Q: What surface does this nanobody cover on its target, a putative Fis-like DNA-binding protein from bacteria?

The target is: MESMQTMDIKTSPEQVDHVQKQPLHESVQDAMERYFSQLGDTPATDLYDMVLAEVEVPMLKTVLREARYNQSKAAIMLGLSRGTLRKKLKMYGLDLWLKGQRD

The starting binder is: EVQLLESGGGLVQPGGSLRLSCAASGFTVGSYYMSWVRQAPGKGPEWVSGIGPLFATTYYADSVKGRFTISRDNSKNTLYLQMNSLRAEDTAVYYCARLGTVSDDDPGSYRGQGTLVTVSS

Backbone model:
């Protein structure tokens, strides 16, 4: 955390106005209920991957940043094998995202 | 069969804008994590942006954040990339991609032929 930099723009998650934070489990439930309410007669398919992608992508990106983009370190932090981590990264194109990171 | 077809590339001056389209068939774009990937001449592929299925959460590479916007239109089964404030370093072939576990897929296996974006004065 570089606290002494003279940056004019803050993109902090700190609230500029009041924002009611919702627990993750409620957000997932609300999104799924809304999805089913709008589905009509259309069959639901691929829900497991659809839901997990919304959680896994931000989790993987965040942990990789904390690990300074070291995949072995990130795997340890996540409690995953390196092979499992690589498979998940490929599922979301994050293996290519990592190549674009210069940290 | 899954097919992706990119379009909208062309020659543009620095500071200009382009909108890329990716028409999909064989699957519903709104059900999958979708990405834009680019490859500049003589370099490896670079991830540009992604959009999640359930919340439509958008993600951007730092190099394009604030200038590019990913979106989709489920009624047209089409993914878009709006590119503003283009720079010479944005010159690349742009691909849309669906990455998933549709049986034994190769990494990055669902990409189109790409559309060329050239940014030069």
């Amino acid at each position: 955390m570089e606290s002494m930099q003279t940056m004019d723009i803050k993109t902090s998650p700190e609230q500029v106005d009041h924002v009611q934070k919702q627990p993750l489990h409620e957000s997932v439930q609300d999104a799924m209920e809304r999805y089913f309410s709008q589905l009509g007669d259309t069959p639901a398919t691929d829900l497991y991957d659809m839901v997990l992608a919304e959680v896994e992508v931000p989790m993987l990106k965040t942990v990789l940043r904390e690990a300074r983009y070291n995949q072995s370190k990130a795997a340890i932090m996540l409690g995953l094998s390196r092979g499992t981590l690589r498979k998940k990264l490929k599922m979301y194109g994050l293996d290519l995202w990592l190549k674009g990171q210069r940290d | 069969e899954v097919q992706l077809l990119e379009s909208g590339g062309g020659l543009v001056q620095p500071g200009g804008s382009l909108r890329l389209s990716c028409a999909a068939s064989g699957f519903t774009v709104g059900s999958y994590y979708m990405s834009w990937v680019r490859q500049a001449p003589g370099k490896g592929p670079e991830w540009v942006s992604g959009i999640g299925p359930l919340f439509a959460t958008t993600y951007y590479a730092d190099s394009v954040k604030g200038r590019f916007t990913i979106s989709r239109d489920n009624s047209k089964n089409t993914l878009y990339l709006q590119m503003n404030s283009l720079r010479a370093e944005d010159t690349a072939v742009y691909y849309c991609a669906r990455l998933g576990t549709v049986s034994d897929d190769d990494p990055g296996s669902y990409r189109g032929q790409g559309t060329l974006v050239t940014v030069s004065s």

A: It covers a mostly helical surface where hydrophobic side chains lie among charged ones. All structures and outcomes here are computed predictions, so real binding may differ. Residues are numbered sequentially along each chain, with no antibody scheme, and each mutant is compared with the baseline, the best design so far.

Q: Binder Ser31 grazes target Met50, Tyr33 rests on target Val57 and Tyr92, and Phe55 lies against target Ser27, Val28, Ala31 and Glu54. Is the effect of S31D, Y33R and F55Y on predicted affinity positive, negative or null?

A: Strongly negative. The mutant has no reliable placement on the target, so its contacts are unknown. New charges beside hydrophobic residues may be responsible, but the three mutations cannot be separated.

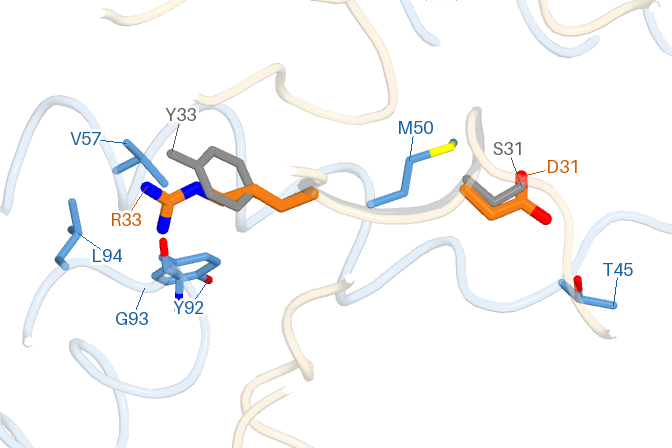
Y33R and S31D overlaid on the baseline pose near target Met50, Val57 and Tyr92, with old side chains gray, new ones orange and target residues blue. The close-ups each come from a single predicted structure, whose polar contacts are dashed; the description keeps to bonds found in a majority of the models.

Q: Is Y33H with G100S an upgrade or a downgrade? It changes the same binder tyrosine, plus a CDR3 glycine that brushes target Met91.

A: A large predicted downgrade, again without a dependable structure. The smaller, more polar histidine may cover target Val57 and Tyr92 poorly, or serine may restrict the loop.

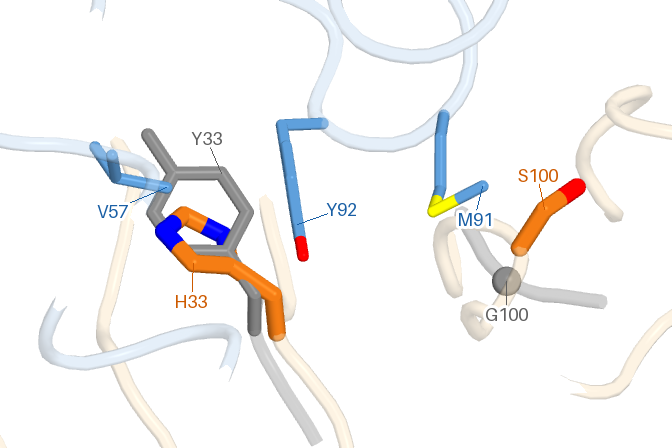
Y33H and G100S near target Val57, Met91 and Tyr92.

Q: Binder Phe55 adds a backbone hydrogen bond with target Glu54 to its ring contacts. Does F55S alone make the binder stick better?

A: No, predicted binding is worse, and the pose becomes uncertain. Serine is probably too small to replace the ring against target Val28 and Ala31.

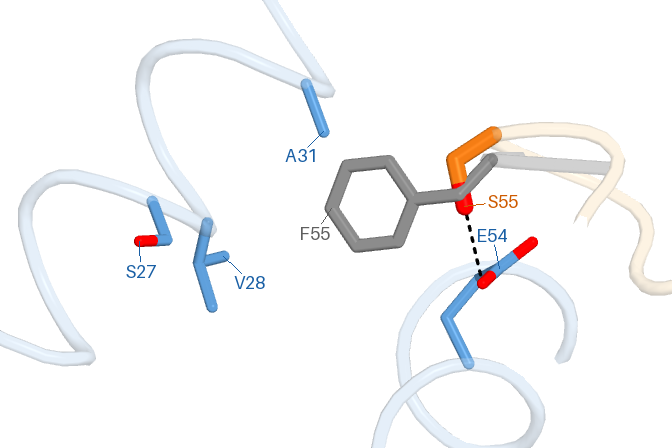
F55S beside target Ser27, Val28, Ala31 and Glu54.

Q: Is binding gained or reduced with Y33F, F55E and T57H? Besides those two rings, this changes binder Thr57, which hydrogen-bonds to target Glu54.

A: Greatly reduced in the prediction, with no trustworthy contacts to inspect. A glutamate near target Glu54 could be repelled, though either accompanying mutation may also contribute.

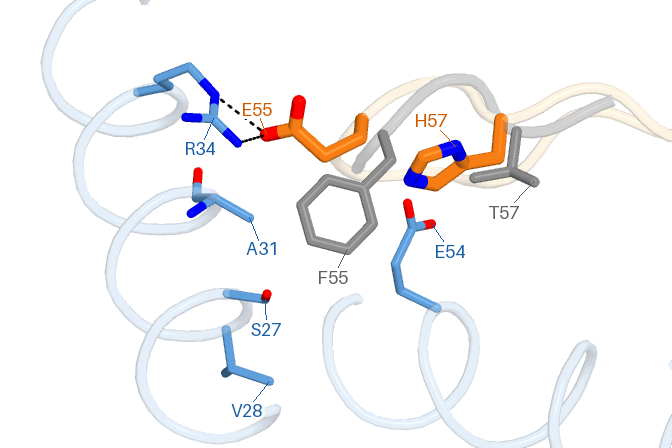
F55E and T57H near target Ala31, Arg34 and Glu54.

Q: Binder Pro53, in CDR2, sits against target Met50, Ala53 and Glu54. Do P53W and F55W give better affinity than the baseline has?

A: No, poorer predicted affinity, and no clear pose. Two tryptophans may be more bulk than this loop can fit against the helices.

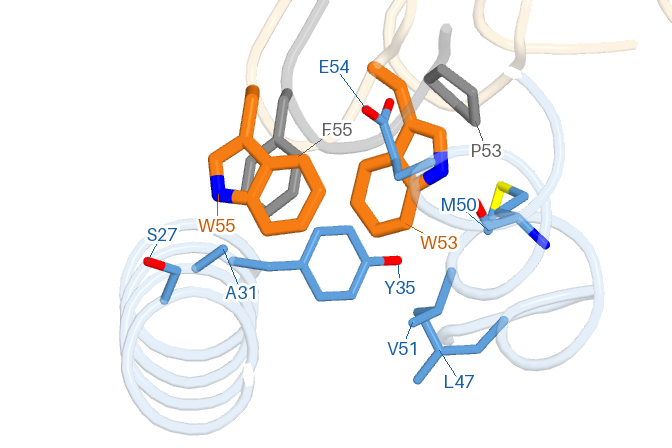
P53W and F55W near target Ala31, Tyr35, Met50 and Glu54.

Q: Binder Leu54 nestles among target Ala31, Met32, Met50, Val51 and Glu54. Does L54F make this a weaker binder?

A: Yes, it is predicted to be far weaker. No convincing complex emerges. Both residues are hydrophobic, so the likely problem is shape: a broad, rigid ring may not fit where branched leucine does.

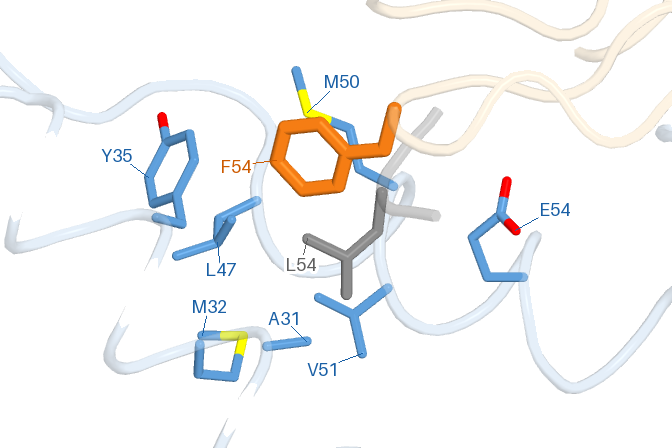
L54F among target Ala31, Met32, Met50 and Val51.

Q: Y33F removes only the hydroxyl from the binder ring lying on target Val57 and Tyr92. Is its effect positive, negative or null?

A: Negative for predicted affinity, and the placement becomes unreliable. The hydroxyl seems to matter, although the starting contacts do not show why.

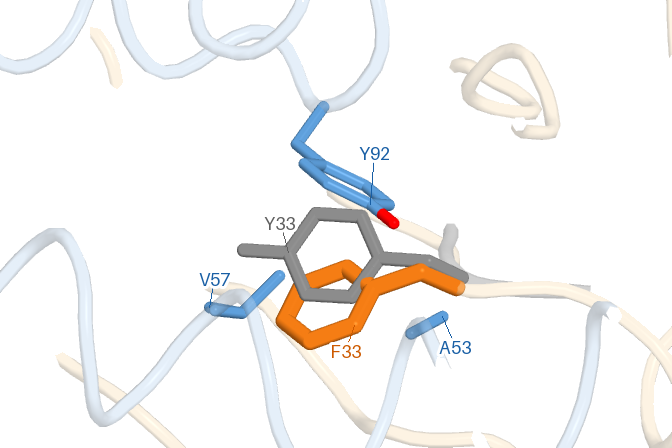
Y33F near target Ala53, Val57 and Tyr92.

Q: Binder Tyr59 leans on target Val57 and Lys61. Is Y59E, combined with P53V and F55Y at the CDR2 contacts around target Glu54, an upgrade or a downgrade?

A: A steep downgrade, as modelled. Losing proline could loosen the loop, but with three mutations and no settled pose, none can be singled out.

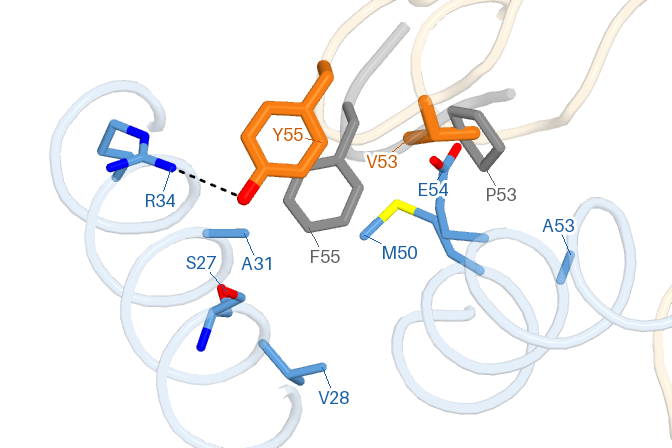
P53V and F55Y near target Ala31, Met50, Ala53 and Glu54.

Q: Binder Ser35 only just reaches target Tyr92. Does S35R help the binder stick when paired with L54Y, at the leucine tucked against target Met50?

A: No, binding is expected to be much worse, and the arrangement is unresolved. This fits the idea that binder position 54 has little room for a ring, though the long arginine could also interfere.

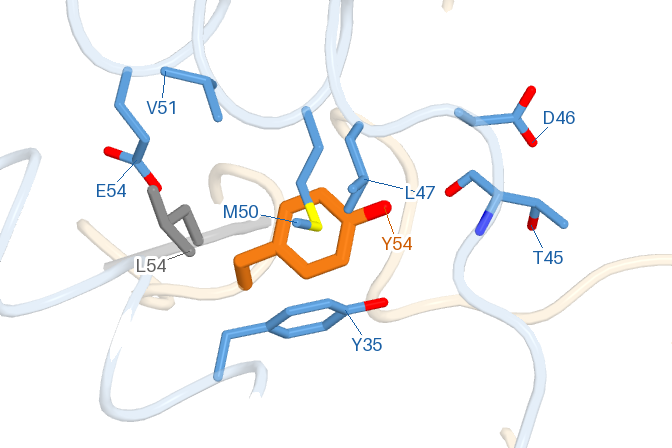
L54Y overlaid on the baseline pose near target Tyr35, Met50 and Val51.

Q: Is binding gained or reduced with T57K and P107Y? Binder Thr57 has that hydrogen bond to target Glu54, while binder Pro107 makes no consistent contact.

A: Predicted binding is reduced. Lysine could in principle pair with target Glu54, but no reliable structure shows this or reveals which mutation hurts.

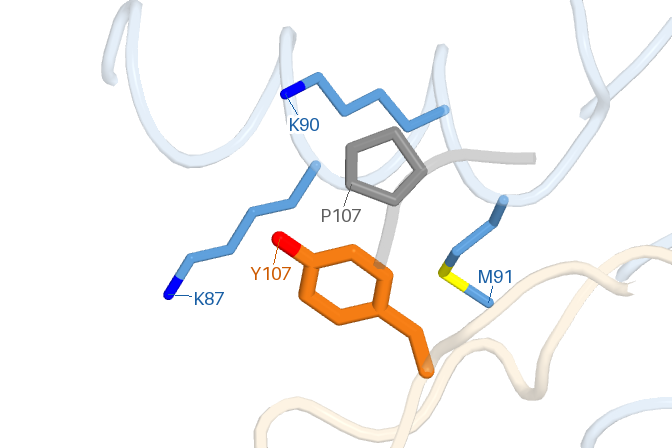
P107Y overlaid on the baseline pose near target Lys87, Lys90 and Met91.

Q: Binder Leu99, in CDR3, presses against target Met91. Does L99G give better affinity than the baseline, which is still the starting design?

A: Yes, better predicted affinity, and this mutant becomes the baseline. Gly99 hardly contacts target Met91, but neighboring binder Gly100 gains a backbone-to-backbone hydrogen bond with it. Removing the side chain probably lets the loop bend or approach more closely.

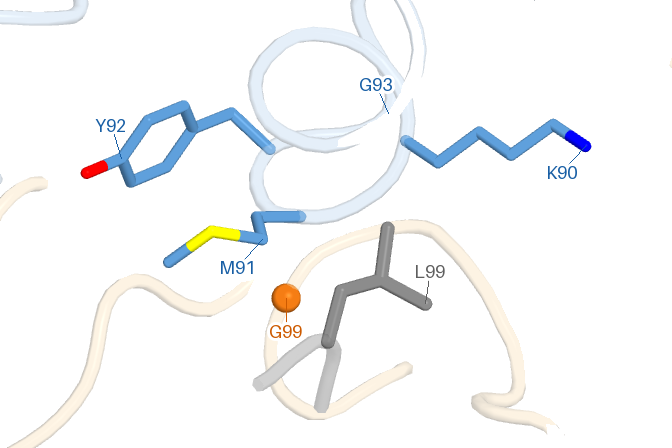
L99G beside target Lys90, Met91, Tyr92 and Gly93.

Q: On this baseline, binder Phe55 still covers target Ser27, Val28, Ala31 and Glu54. Does F55S weaken binding here?

A: Yes, the prediction is weaker. Ser55 keeps the backbone bond to target Glu54 and adds a side-chain one, while binder Leu54 gains contact with target Tyr35. However, the ring's packing disappears, and binder Pro53 and Ala56 lose their contacts with target Glu54. Those losses apparently outweigh the gains.

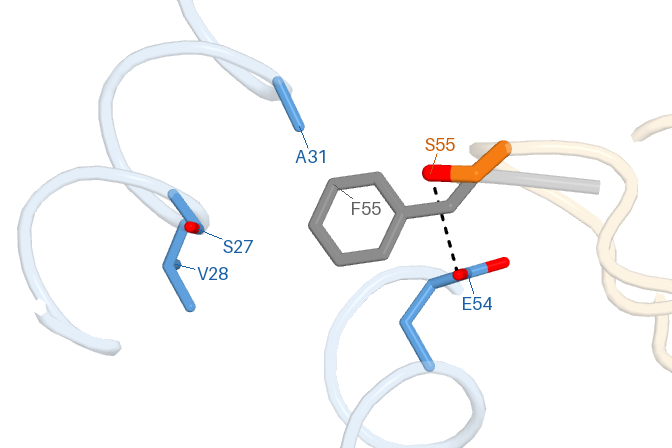
F55S near target Ser27, Val28, Ala31 and Glu54.

Q: Binder Tyr32 hydrogen-bonds to target Asp46. Is the effect of Y32H together with F55S positive, negative or null?

A: Negative, by prediction. His32 keeps the bond and also nestles against target Asp46. The serine behaves as before, and binder Thr57 now loses its bond to target Glu54 too. Since F55S alone is unfavorable on this baseline, it is the likelier cause.

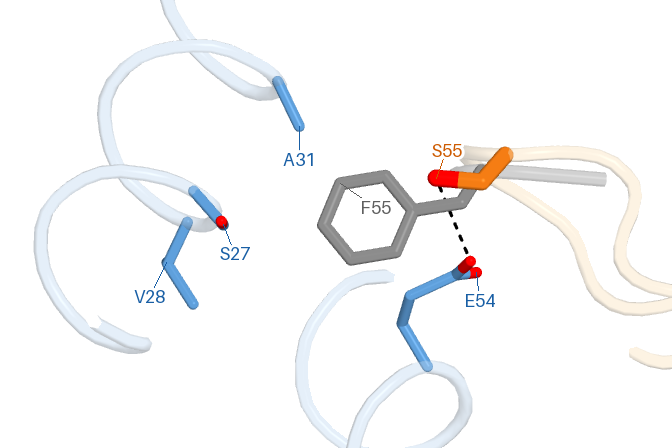
The F55S site of this mutant, with target Ser27, Val28, Ala31 and Glu54.

Q: In the baseline, binder Tyr33 now hydrogen-bonds to the backbone of target Tyr92, besides making its ring contacts. Is Y33D an upgrade or a downgrade?

A: A severe predicted downgrade, leaving no credible pose. Aspartate is probably too short to fill either role, and it brings a charge to a hydrophobic patch.

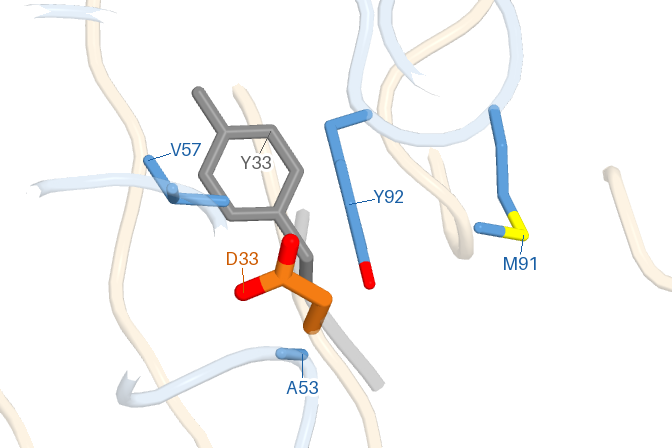
Y33D near target Ala53, Val57, Met91 and Tyr92.

Q: Do Y33F and Y59L make the binder stick better? Both tyrosines touch target Val57, with the first also on target Tyr92 and the second on target Lys61.

A: No, modelled binding is worse. Phe33 retains the packing but loses the bond to target Tyr92, and Leu59 keeps only target Val57. New contacts from binder Thr57's backbone to target Glu54 and from binder Val102 to target Tyr48 seem not to compensate. The lost hydrogen bond suggests a role for the hydroxyl, consistent with Y33F alone.

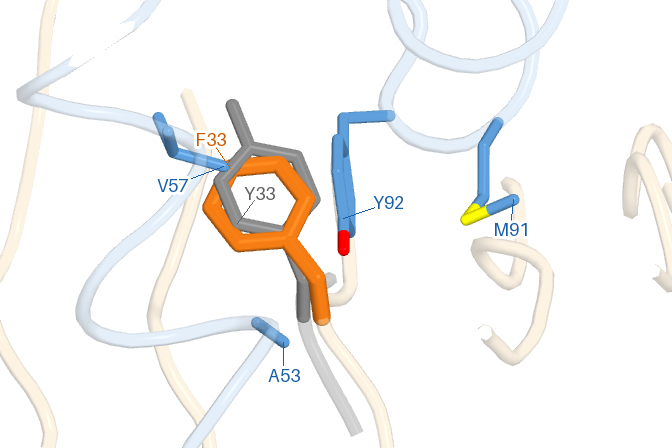
Y33F beside target Ala53, Val57, Met91 and Tyr92.

Q: Is binding gained or reduced with S31P, at the binder serine that skims target Met50?

A: Neither; predicted binding is about the same, so the baseline stays. Pro31 settles against target Asp46 and Met50, and binder Val102 reaches target Tyr48, but binder Phe55 loses target Val28. These changes may roughly cancel.

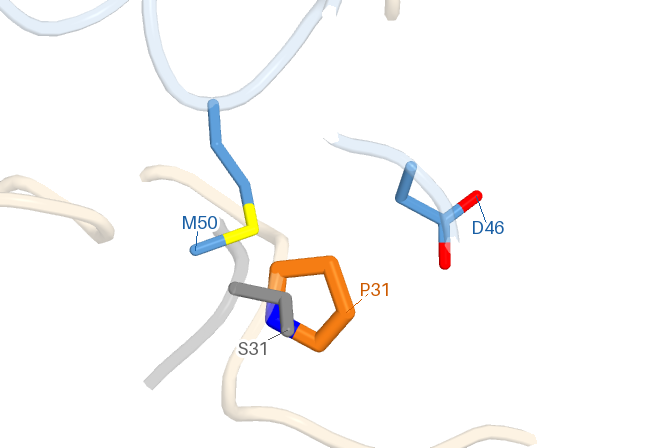
S31P beside target Asp46 and Met50.

Q: Binder Gly52 makes only glancing contact with target Glu54. Does G52L, with Y32H at the target Asp46 contact, give better affinity than the baseline?

A: Yes, better computed affinity, and both mutations are kept. Leu52 lies against target Ala53, Glu54 and Val57, while His32 both bonds to and rests on target Asp46. Binder Val102 and Pro107 gain contacts with target Tyr48 and Lys87, respectively, although CDR2 gives up some with target Val28 and Glu54. Leucine plausibly fills unused space, but neither mutation appears alone.

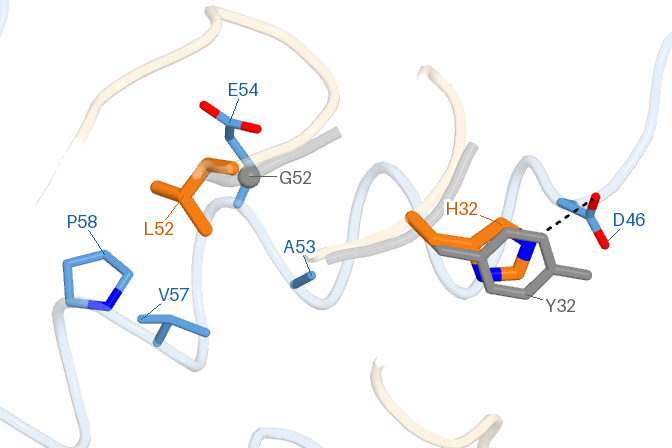
G52L and Y32H near target Asp46, Ala53, Glu54 and Val57.

Q: Binder Phe55 now touches target Ala31 and Glu54, and Tyr59 touches target Val57 and Lys61. Binder Val102 meets target Tyr48 and bonds through its backbone to target Asp49. Do F55S, Y59E and V102E make a weaker binder?

A: No, a stronger one in the prediction, and all three are kept. Glu59 forms a salt bridge with target Lys61, and Glu102 forms one with target Lys88, despite lying near the like charge of target Glu56. Ser55 hydrogen-bonds to target Glu54, and binder Leu54 gains target Tyr35. The salt bridges may drive the gain, since F55S is unfavorable on earlier baselines, but their effects are not isolated.

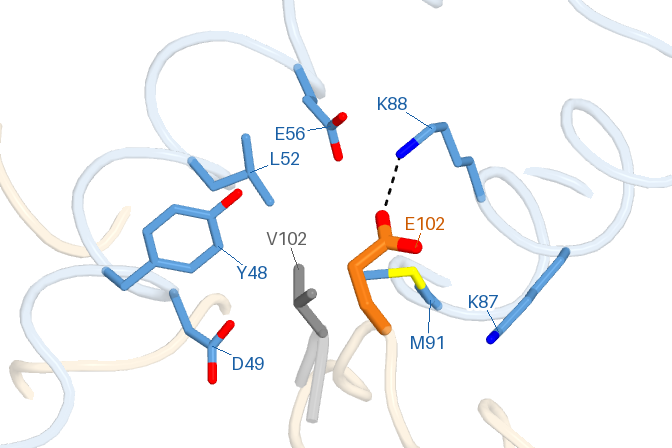
V102E near target Tyr48, Asp49, Glu56 and Lys88.

Q: Which design is best overall?

A: The one carrying Y32H, G52L, F55S, Y59E, L99G and V102E. It is predicted to bind far better than the start, with moderate confidence in its interface.

Its sequence is: EVQLLESGGGLVQPGGSLRLSCAASGFTVGSHYMSWVRQAPGKGPEWVSGILPLSATTEYADSVKGRFTISRDNSKNTLYLQMNSLRAEDTAVYYCARGGTESDDDPGSYRGQGTLVTVSS

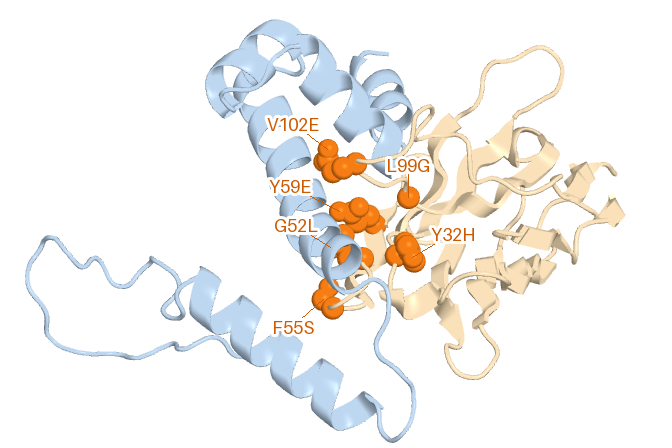
The final complex, with the target pale blue, the binder pale orange and side chains that differ from the start as orange spheres.

Q: What does this target want from a binder?

A: The predictions favor a closely fitted hydrophobic center. Binder Tyr33 covers target Val57 and Tyr92, while binder Leu52, Pro53 and Leu54 follow the target helix from Met50 to Val57. Binder framework residues Val37, Pro45 and Trp47 meet target Leu96, though no mutant tests them.

Around that center, they favor complementary polar groups: binder His32 at target Asp46, CDR2 hydrogen bonds to target Glu54, and binder Glu59, Glu102 and Asp106 opposite target Lys61, Lys88 and Lys90. Glycine at binder position 99 appears to help the backbone reach target Met91.

They disfavor replacing binder Tyr33, even with phenylalanine, or putting an aromatic ring at binder position 54. Replacements of binder Pro53 or Thr57 also fare poorly, though they appear only in combinations. Serine at binder position 55 is favored only in the design that also adds the two glutamates, so without them the predictions support keeping phenylalanine.